Substitutions in a nanobody against a dinitrogenase iron-molybdenum cofactor protein

The surface this nanobody covers is made of the end of a helix, the loop running out of it, and neighbouring strands with a short acidic turn. It offers a mix of hydrophobic side chains, charges and exposed backbone. The target is a dinitrogenase iron-molybdenum cofactor protein from Eubacteriales.

Target sequence: MKVAVPSEGSNICTHFGHCESFTIAEVEDGKVLNKKVLDAPPHEPGLLPRLLAGEGVNVVIAGGMGSRAQDLFAQQNIKVISGASGPIDDALVAFIKGILKTGPNVCDH

Starting nanobody: EVQLVESGGGVVQPGGSLRLSCVASRIISNLELMAWYRQTPGNQRDWLATILFGDITIYADSVKGRFTVSRDNAKNTVYLQMNSLRPEDTALYYCRDGINQYWGQGTLVTVSS

This is the structural model for those sequences.
Amino acid sequence: MKVAVPSEGSNICTHFGHCESFTIAEVEDGKVLNKKVLDAPPHEPGLLPRLLAGEGVNVVIAGGMGSRAQDLFAQQNIKVISGASGPIDDALVAFIKGILKTGPNVCDH
Amino acid sequence: EVQLVESGGGVVQPGGSLRLSCVASRIISNLELMAWYRQTPGNQRDWLATILFGDITIYADSVKGRFTVSRDNAKNTVYLQMNSLRPEDTALYYCRDGINQYWGQGTLVTVSS
Repeated sequence: MKVAVPSEGSNICTHFGHCESFTIAEVEDGKVLNKKVLDAPPHEPGLLPRLLAGEGVNVVIAGGMGSRAQDLFAQQNIKVISGASGPIDDALVAFIKGILKTGPNVCDH
Repeated sequence: EVQLVESGGGVVQPGGSLRLSCVASRIISNLELMAWYRQTPGNQRDWLATILFGDITIYADSVKGRFTVSRDNAKNTVYLQMNSLRPEDTALYYCRDGINQYWGQGTLVTVSS
């Protein structure tokens, strides 16, 4: 399977809409086999979800993401896990093992 | 209150099979990310397998080919089918909800002659 992570260097980007790049990791047998980094595309509704779907991405691990963006990913059958932070490699391993710690996602009321 | 309940542990001979169940409360879990772990006395819990939405499965090298994780959404239950059991598989087995961050209480598996 493939996991995408909005990125700032080697860390999870805290603000989905301002990320420089996306790391796409291929996961098999509990291991990260391959990673590649893609520059963030132009900000256009639905573009990133369609691009990631075309890459075969199944899951996005993000810091913060609004409900509209999550809906657009869902339309592409991409699961979003939000509220993650810290190093990408640590988050990928924790995600695979079902122990990824997540904080409050987005809802500022 | 108990959110995840494992069952199906027991005593089995080497080479035998067991199927573990983890029943989740529908109030707290829809099984989007579920994992199995095991623990022997004096050691940390070891990750065994994960099942994601869309029935994507991932296994630790130590159990790949012998253990199979599956789920039944109608029963809100995750299973661990364990085949070709060895004495070193003797442990307390836990299920984990990785989204809602719950552990079960564990079910004991003993593999001995």

All structures and binding changes here are computed predictions, with nothing measured at the bench. Numbering is sequential along each chain and follows no antibody scheme.

In the starting model, the binder's Tyr37, Thr50 and Arg96 hydrogen bond to the target backbone at Lys97, Ile96 and Gly98 respectively, where the helix ends. CDR2 lies over target Met1 and Phe95, and the binder's Glu32 pairs with target Lys79. Each mutant is compared with the parent sequence, meaning the best design up to that point. Substitutions are always in the binder.

The binder with Leu33Met + Ile56Ser is predicted to underperform the parent sequence. Leu33 in CDR1 rests against target Phe95, and Ile56 in CDR2 against target Met1 and Asn58. The mutant cannot be placed reliably, so lost hydrophobic packing is only a guess, and neither substitution can be singled out.

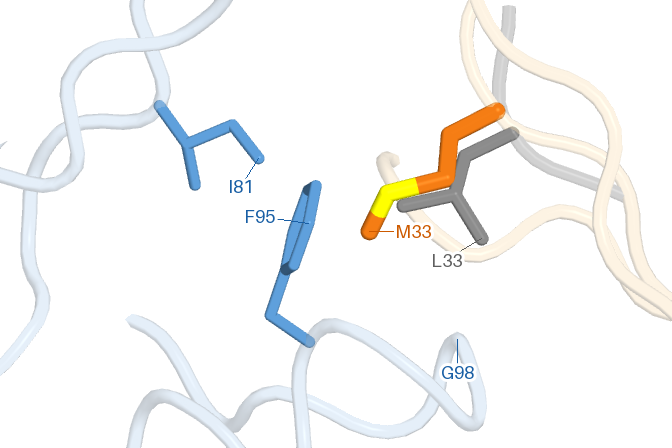
Leu33Met near target Ile81, Phe95 and Gly98, with the old side chain gray, the new one orange and target residues blue. Here and below, any dashes link polar atoms that lie close in one sampled model; the discussion ignores those that don't recur across predictions.

Under Phe53Gly, the interface is expected to weaken. This CDR2 ring lies against target Val59 and Lys79 in the parent sequence. No dependable pose emerges for the mutant, but glycine removes that packing surface and may also loosen the loop.

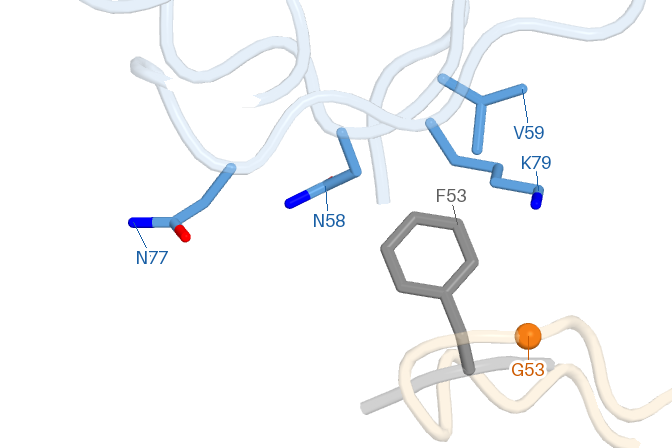
Phe53Gly with target Asn58, Val59, Asn77 and Lys79.

For the Thr50Ile + Arg96Asn mutant, predicted binding deteriorates sharply. Thr50 in CDR2 and Arg96 in CDR3 hydrogen bond to the backbone of target Ile96 and Gly98. Isoleucine has no hydroxyl and asparagine has much less reach than arginine, so both bonds may be lost, although the mutant's placement is too uncertain to show it.

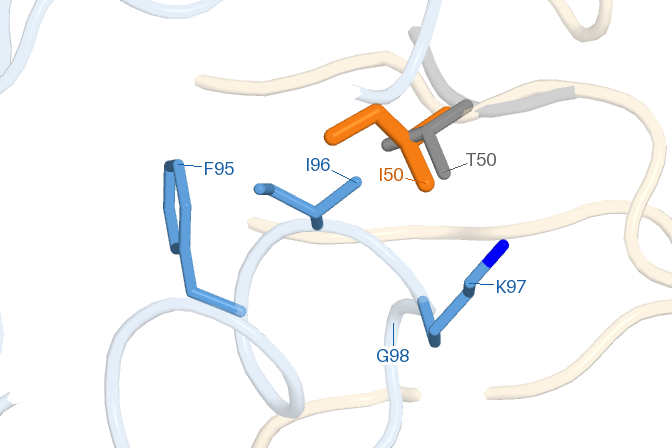
Thr50Ile beside target Phe95, Ile96, Lys97 and Gly98.

The binder with Leu33Val + Gly98Asp is predicted to fall far short of the parent sequence. Valine shortens the side chain that meets target Phe95. The binder's Gly98, in CDR3, only grazes target Gly98 and Leu100, and aspartate would bring bulk and charge there. With no trustworthy pose, this mutant cannot separate the two effects.

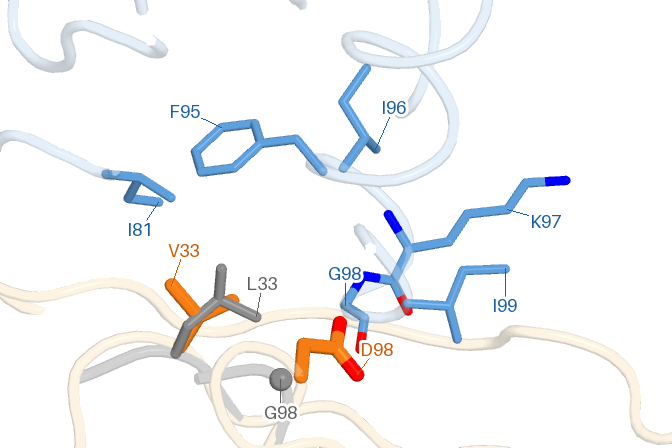
Leu33Val + Gly98Asp laid onto the earlier design's pose, with target Ile81 and Phe95 through Ile99.

With Leu52Phe + Ile56His, the modelled interface becomes stronger. Phe52 keeps the leucine's contacts with target Met1 and Phe95 and extends to Ile96, while His56 stays on target Met1 but gives up Asn58. Nearby, the binder's Phe53 gains target Phe95 and its Ile58 leaves target Met1. The larger ring plausibly fills the hydrophobic patch better, though the gain belongs to the pair. Both substitutions enter the parent sequence.

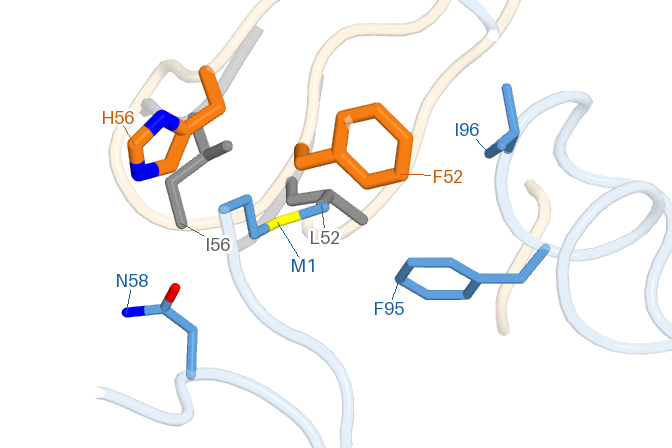
Leu52Phe + Ile56His with target Met1, Asn58, Phe95 and Ile96.

For the His56Leu + Gly98Gln mutant, computed binding drops steeply. Leucine replaces the ring lying on target Met1, and glutamine adds a long side chain where CDR3 skims target Gly98 and Leu100. Crowding there is possible, but there is no reliable complex to inspect.

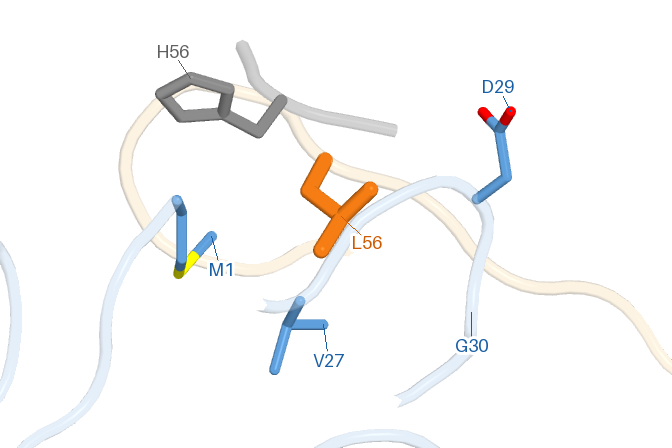
His56Leu near target Met1, Val27, Asp29 and Gly30.

The binder with Leu33Val + Ile58Glu is predicted to outbind the parent sequence. Ile58 in CDR2 sits against target Val27, Asp29, Gly30 and Ile96. Glu58 lies along target Val27, Glu28 and Gly30 and hydrogen bonds to the backbone of Asp29 and Gly30. Backbone amides can hold a carboxylate, which may explain why an acid suits this acidic turn. Val33 only brushes target Phe95 and Gly98. Both substitutions are kept, and valine's presence here suggests that Gly98Asp was the main liability in their earlier pairing.

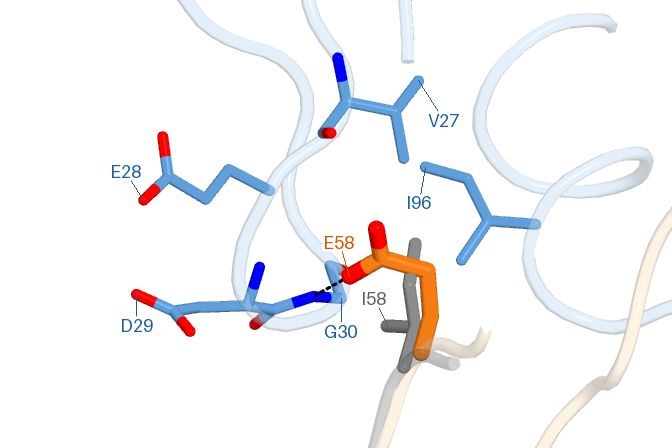
Ile58Glu with target Val27 through Gly30 and Ile96.

Under Glu58Leu + Tyr59Asn, the interface is predicted to become weaker. Leu58 contacts target Val27, Glu28, Asp29 and Ile96, but its side chain cannot hydrogen bond to the turn. Binder position 59 stays marginal with either residue. New packing of the binder's Lys64 on target Asp29 and its Arg96 on target Ile99 apparently does not repay the lost bonds.

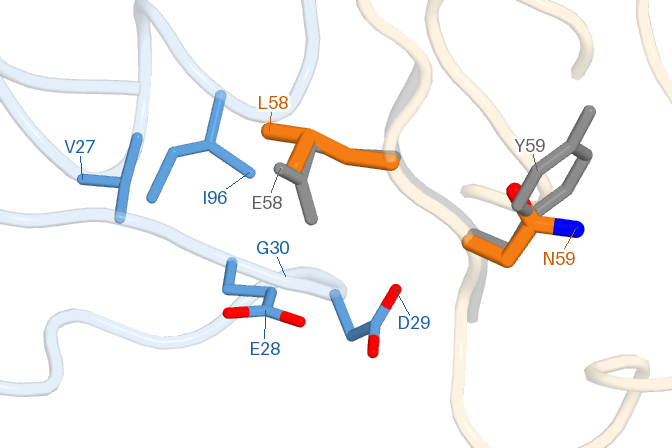
Glu58Leu + Tyr59Asn beside target Val27 through Gly30 and Ile96.

For the His56Asn mutant, binding is expected to deteriorate. Both side chains touch target Met1, so the contacts do not explain the loss. The imidazole may simply offer methionine a broader face than the amide does.

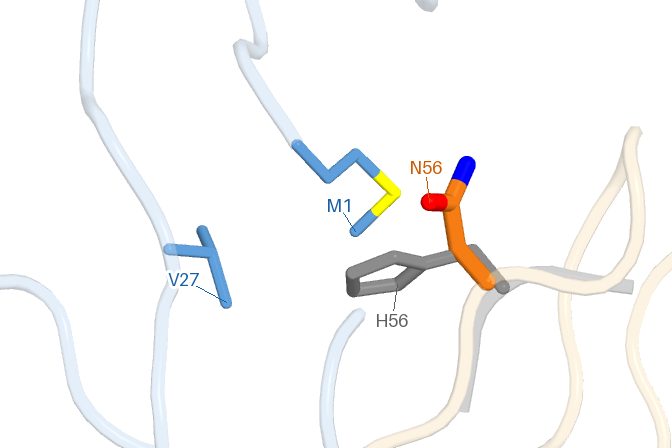
His56Asn with target Met1 and Val27.

The binder with Thr50Trp is predicted to underperform the parent sequence by a wide margin. Threonine sits close enough to hydrogen bond to the backbone of target Ile96. Tryptophan removes the hydroxyl and is probably too large for the space, and the mutant finds no convincing pose.

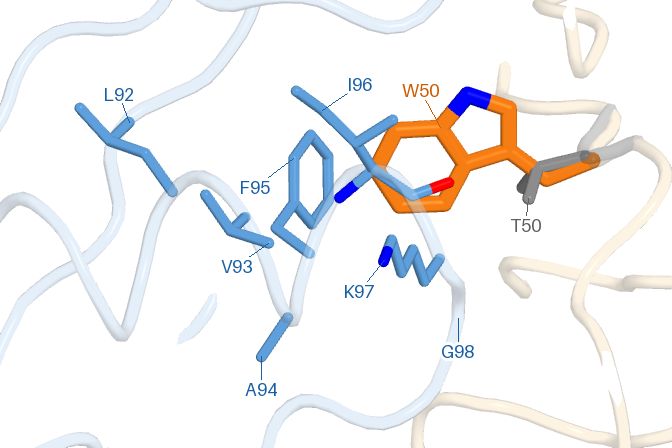
Thr50Trp laid onto the earlier design's pose, with target Leu92 through Gly98.

With Thr50Val + Gln101Arg, the computed interface becomes much weaker. Valine has nearly the shape of threonine but cannot make its bond to target Ile96. Gln101 in CDR3 hydrogen bonds to both the backbone and side chain of target Thr102, an arrangement arginine may not reproduce. Either loss could matter, and the mutant's own contacts are uncertain.

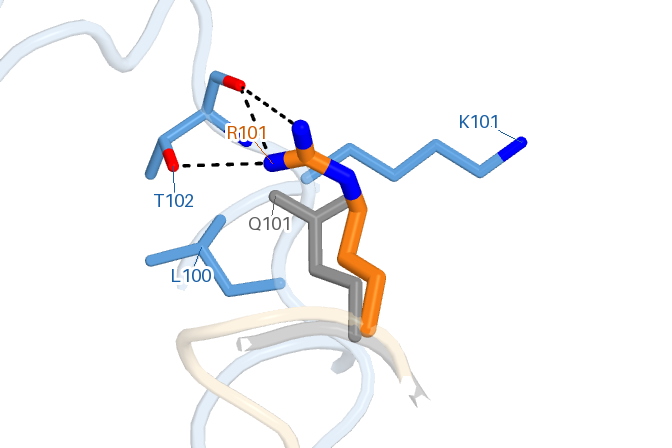
Gln101Arg near target Leu100, Lys101 and Thr102.

For the Phe52Leu + Gly98Thr mutant, predicted binding deteriorates greatly. Leucine removes the ring spanning target Met1, Phe95 and Ile96, and threonine puts a branched side chain near target Gly98 and Leu100. The complex cannot be modelled with confidence. Since the starting design accommodates Leu52, suspicion falls more on replacing the glycine.

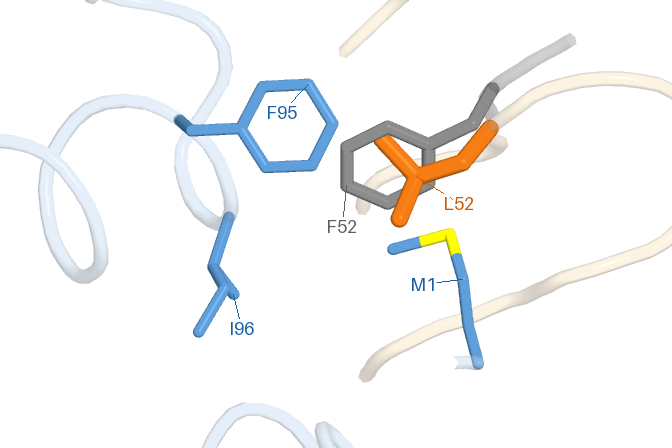
Phe52Leu with target Met1, Phe95 and Ile96.

The binder with Glu32Asp is expected to outbind the parent sequence. Either acid at this CDR1 position forms a salt bridge with target Lys79, so the contacts alone do not account for the gain. The shorter side chain may hold the pair with less conformational freedom to lose. Asp32 is carried forward.

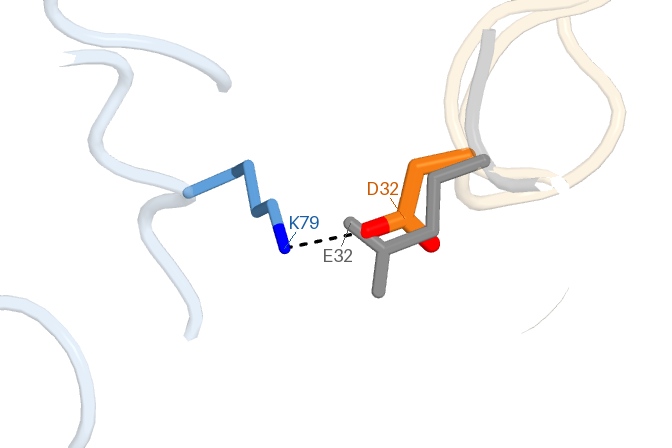
Glu32Asp beside target Lys79.

Under Phe52Leu + Gly98Leu, the modelled interface weakens severely. The ring over target Met1, Phe95 and Ile96 is again removed, and again no pose is dependable. Acidic, polar and hydrophobic replacements of the binder's Gly98 all accompany large losses, which suggests a need for space or for glycine's backbone flexibility, though none is tested alone.

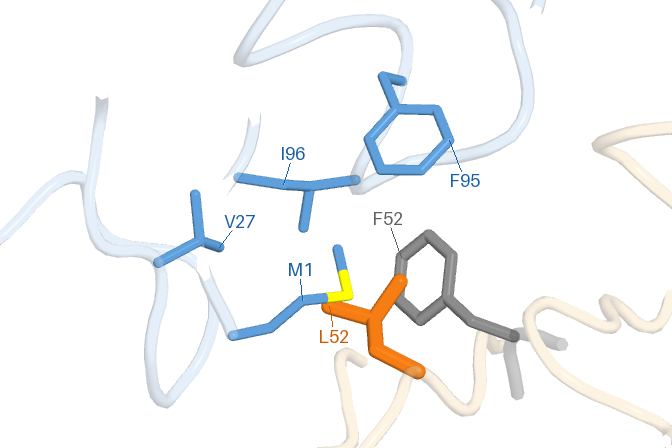
Phe52Leu near target Met1, Val27, Phe95 and Ile96.

For the Phe52Val + Tyr59Trp mutant, computed binding declines. Val52 reaches target Met1 and Phe95 but not Ile96, and Trp59 scarcely meets the turn despite its size. The binder's His56 gains packing and a hydrogen bond with target Asn58, and its Glu58 trades packing on target Gly30 for Met1. Meanwhile its Tyr37 leaves target Ile99 and its Gln101 loses the backbone bond to target Thr102. The binder seems to shift at the expense of the loop after the helix.

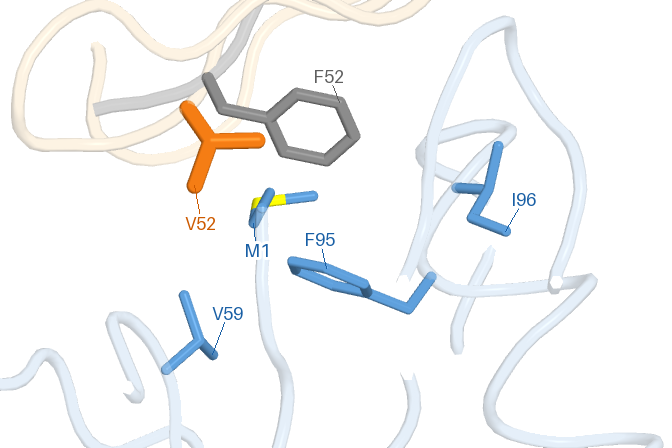
Phe52Val with target Met1, Val59, Phe95 and Ile96.

The binder with His56Ile + Glu58Val is predicted to bind less well than the parent sequence. Ile56 still rests on target Met1, but Val58 retains only target Gly30, without the backbone hydrogen bonds or the packing along Val27 and Glu28. A poorer grip on the turn is a likely cause, though losing histidine may contribute.

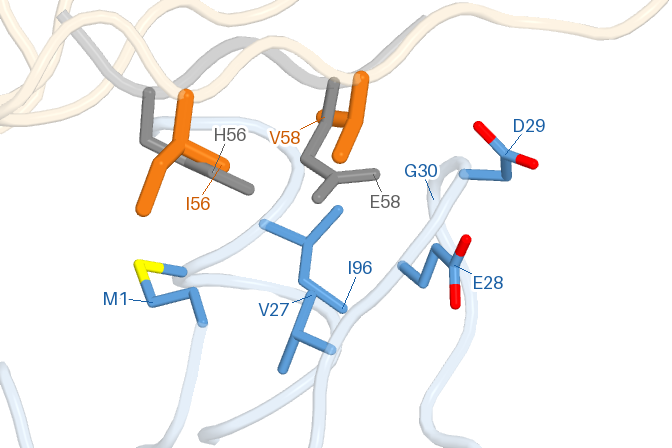
His56Ile + Glu58Val with target Met1, Val27 through Gly30 and Ile96.

The best design overall carries Glu32Asp + Leu33Val + Leu52Phe + Ile56His + Ile58Glu. It is predicted to bind far better than the starting nanobody, and its interface is modelled with confidence.

Final nanobody: EVQLVESGGGVVQPGGSLRLSCVASRIISNLDVMAWYRQTPGNQRDWLATIFFGDHTEYADSVKGRFTVSRDNAKNTVYLQMNSLRPEDTALYYCRDGINQYWGQGTLVTVSS

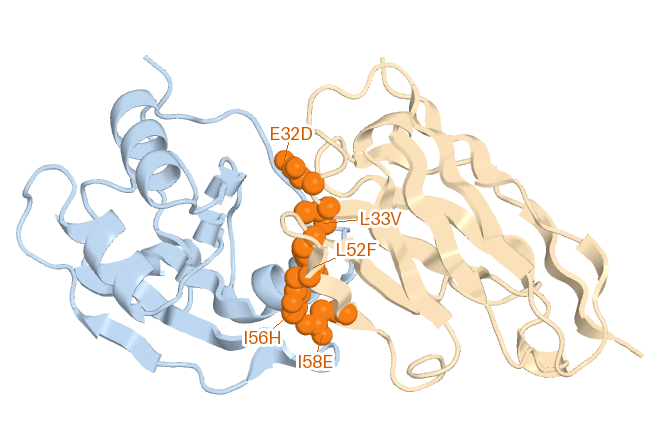
The whole final complex, with the target pale blue, the binder pale orange and the side chains that differ from the start as orange spheres.

Against this target, the predictions favor rings over the patch formed by Met1, Phe95 and Ile96, supplied by the binder's Phe52 and His56. They favor glutamate at binder position 58, where it can hydrogen bond to the backbone of the turn, and aspartate over glutamate at 32, opposite target Lys79. Along the helix end and following loop, the modelled interface rests on hydrogen bonds to the target backbone from the binder's Tyr37, Thr50, Arg96 and Gln101, with packing from its Trp47, Ile99 and Trp103. Binder position 50 appears to need a small side chain with a hydroxyl, position 98 is best left as glycine, and valine is tolerated at 33.

The clearest things to avoid in the binder, each predicted to cost binding on its own, are tryptophan at 50, glycine at 53 (tested only in the starting design) and asparagine at 56. The paired substitutions also argue, less directly, against any side chain at 98, a smaller aliphatic residue at 52 and a purely hydrophobic one at 58.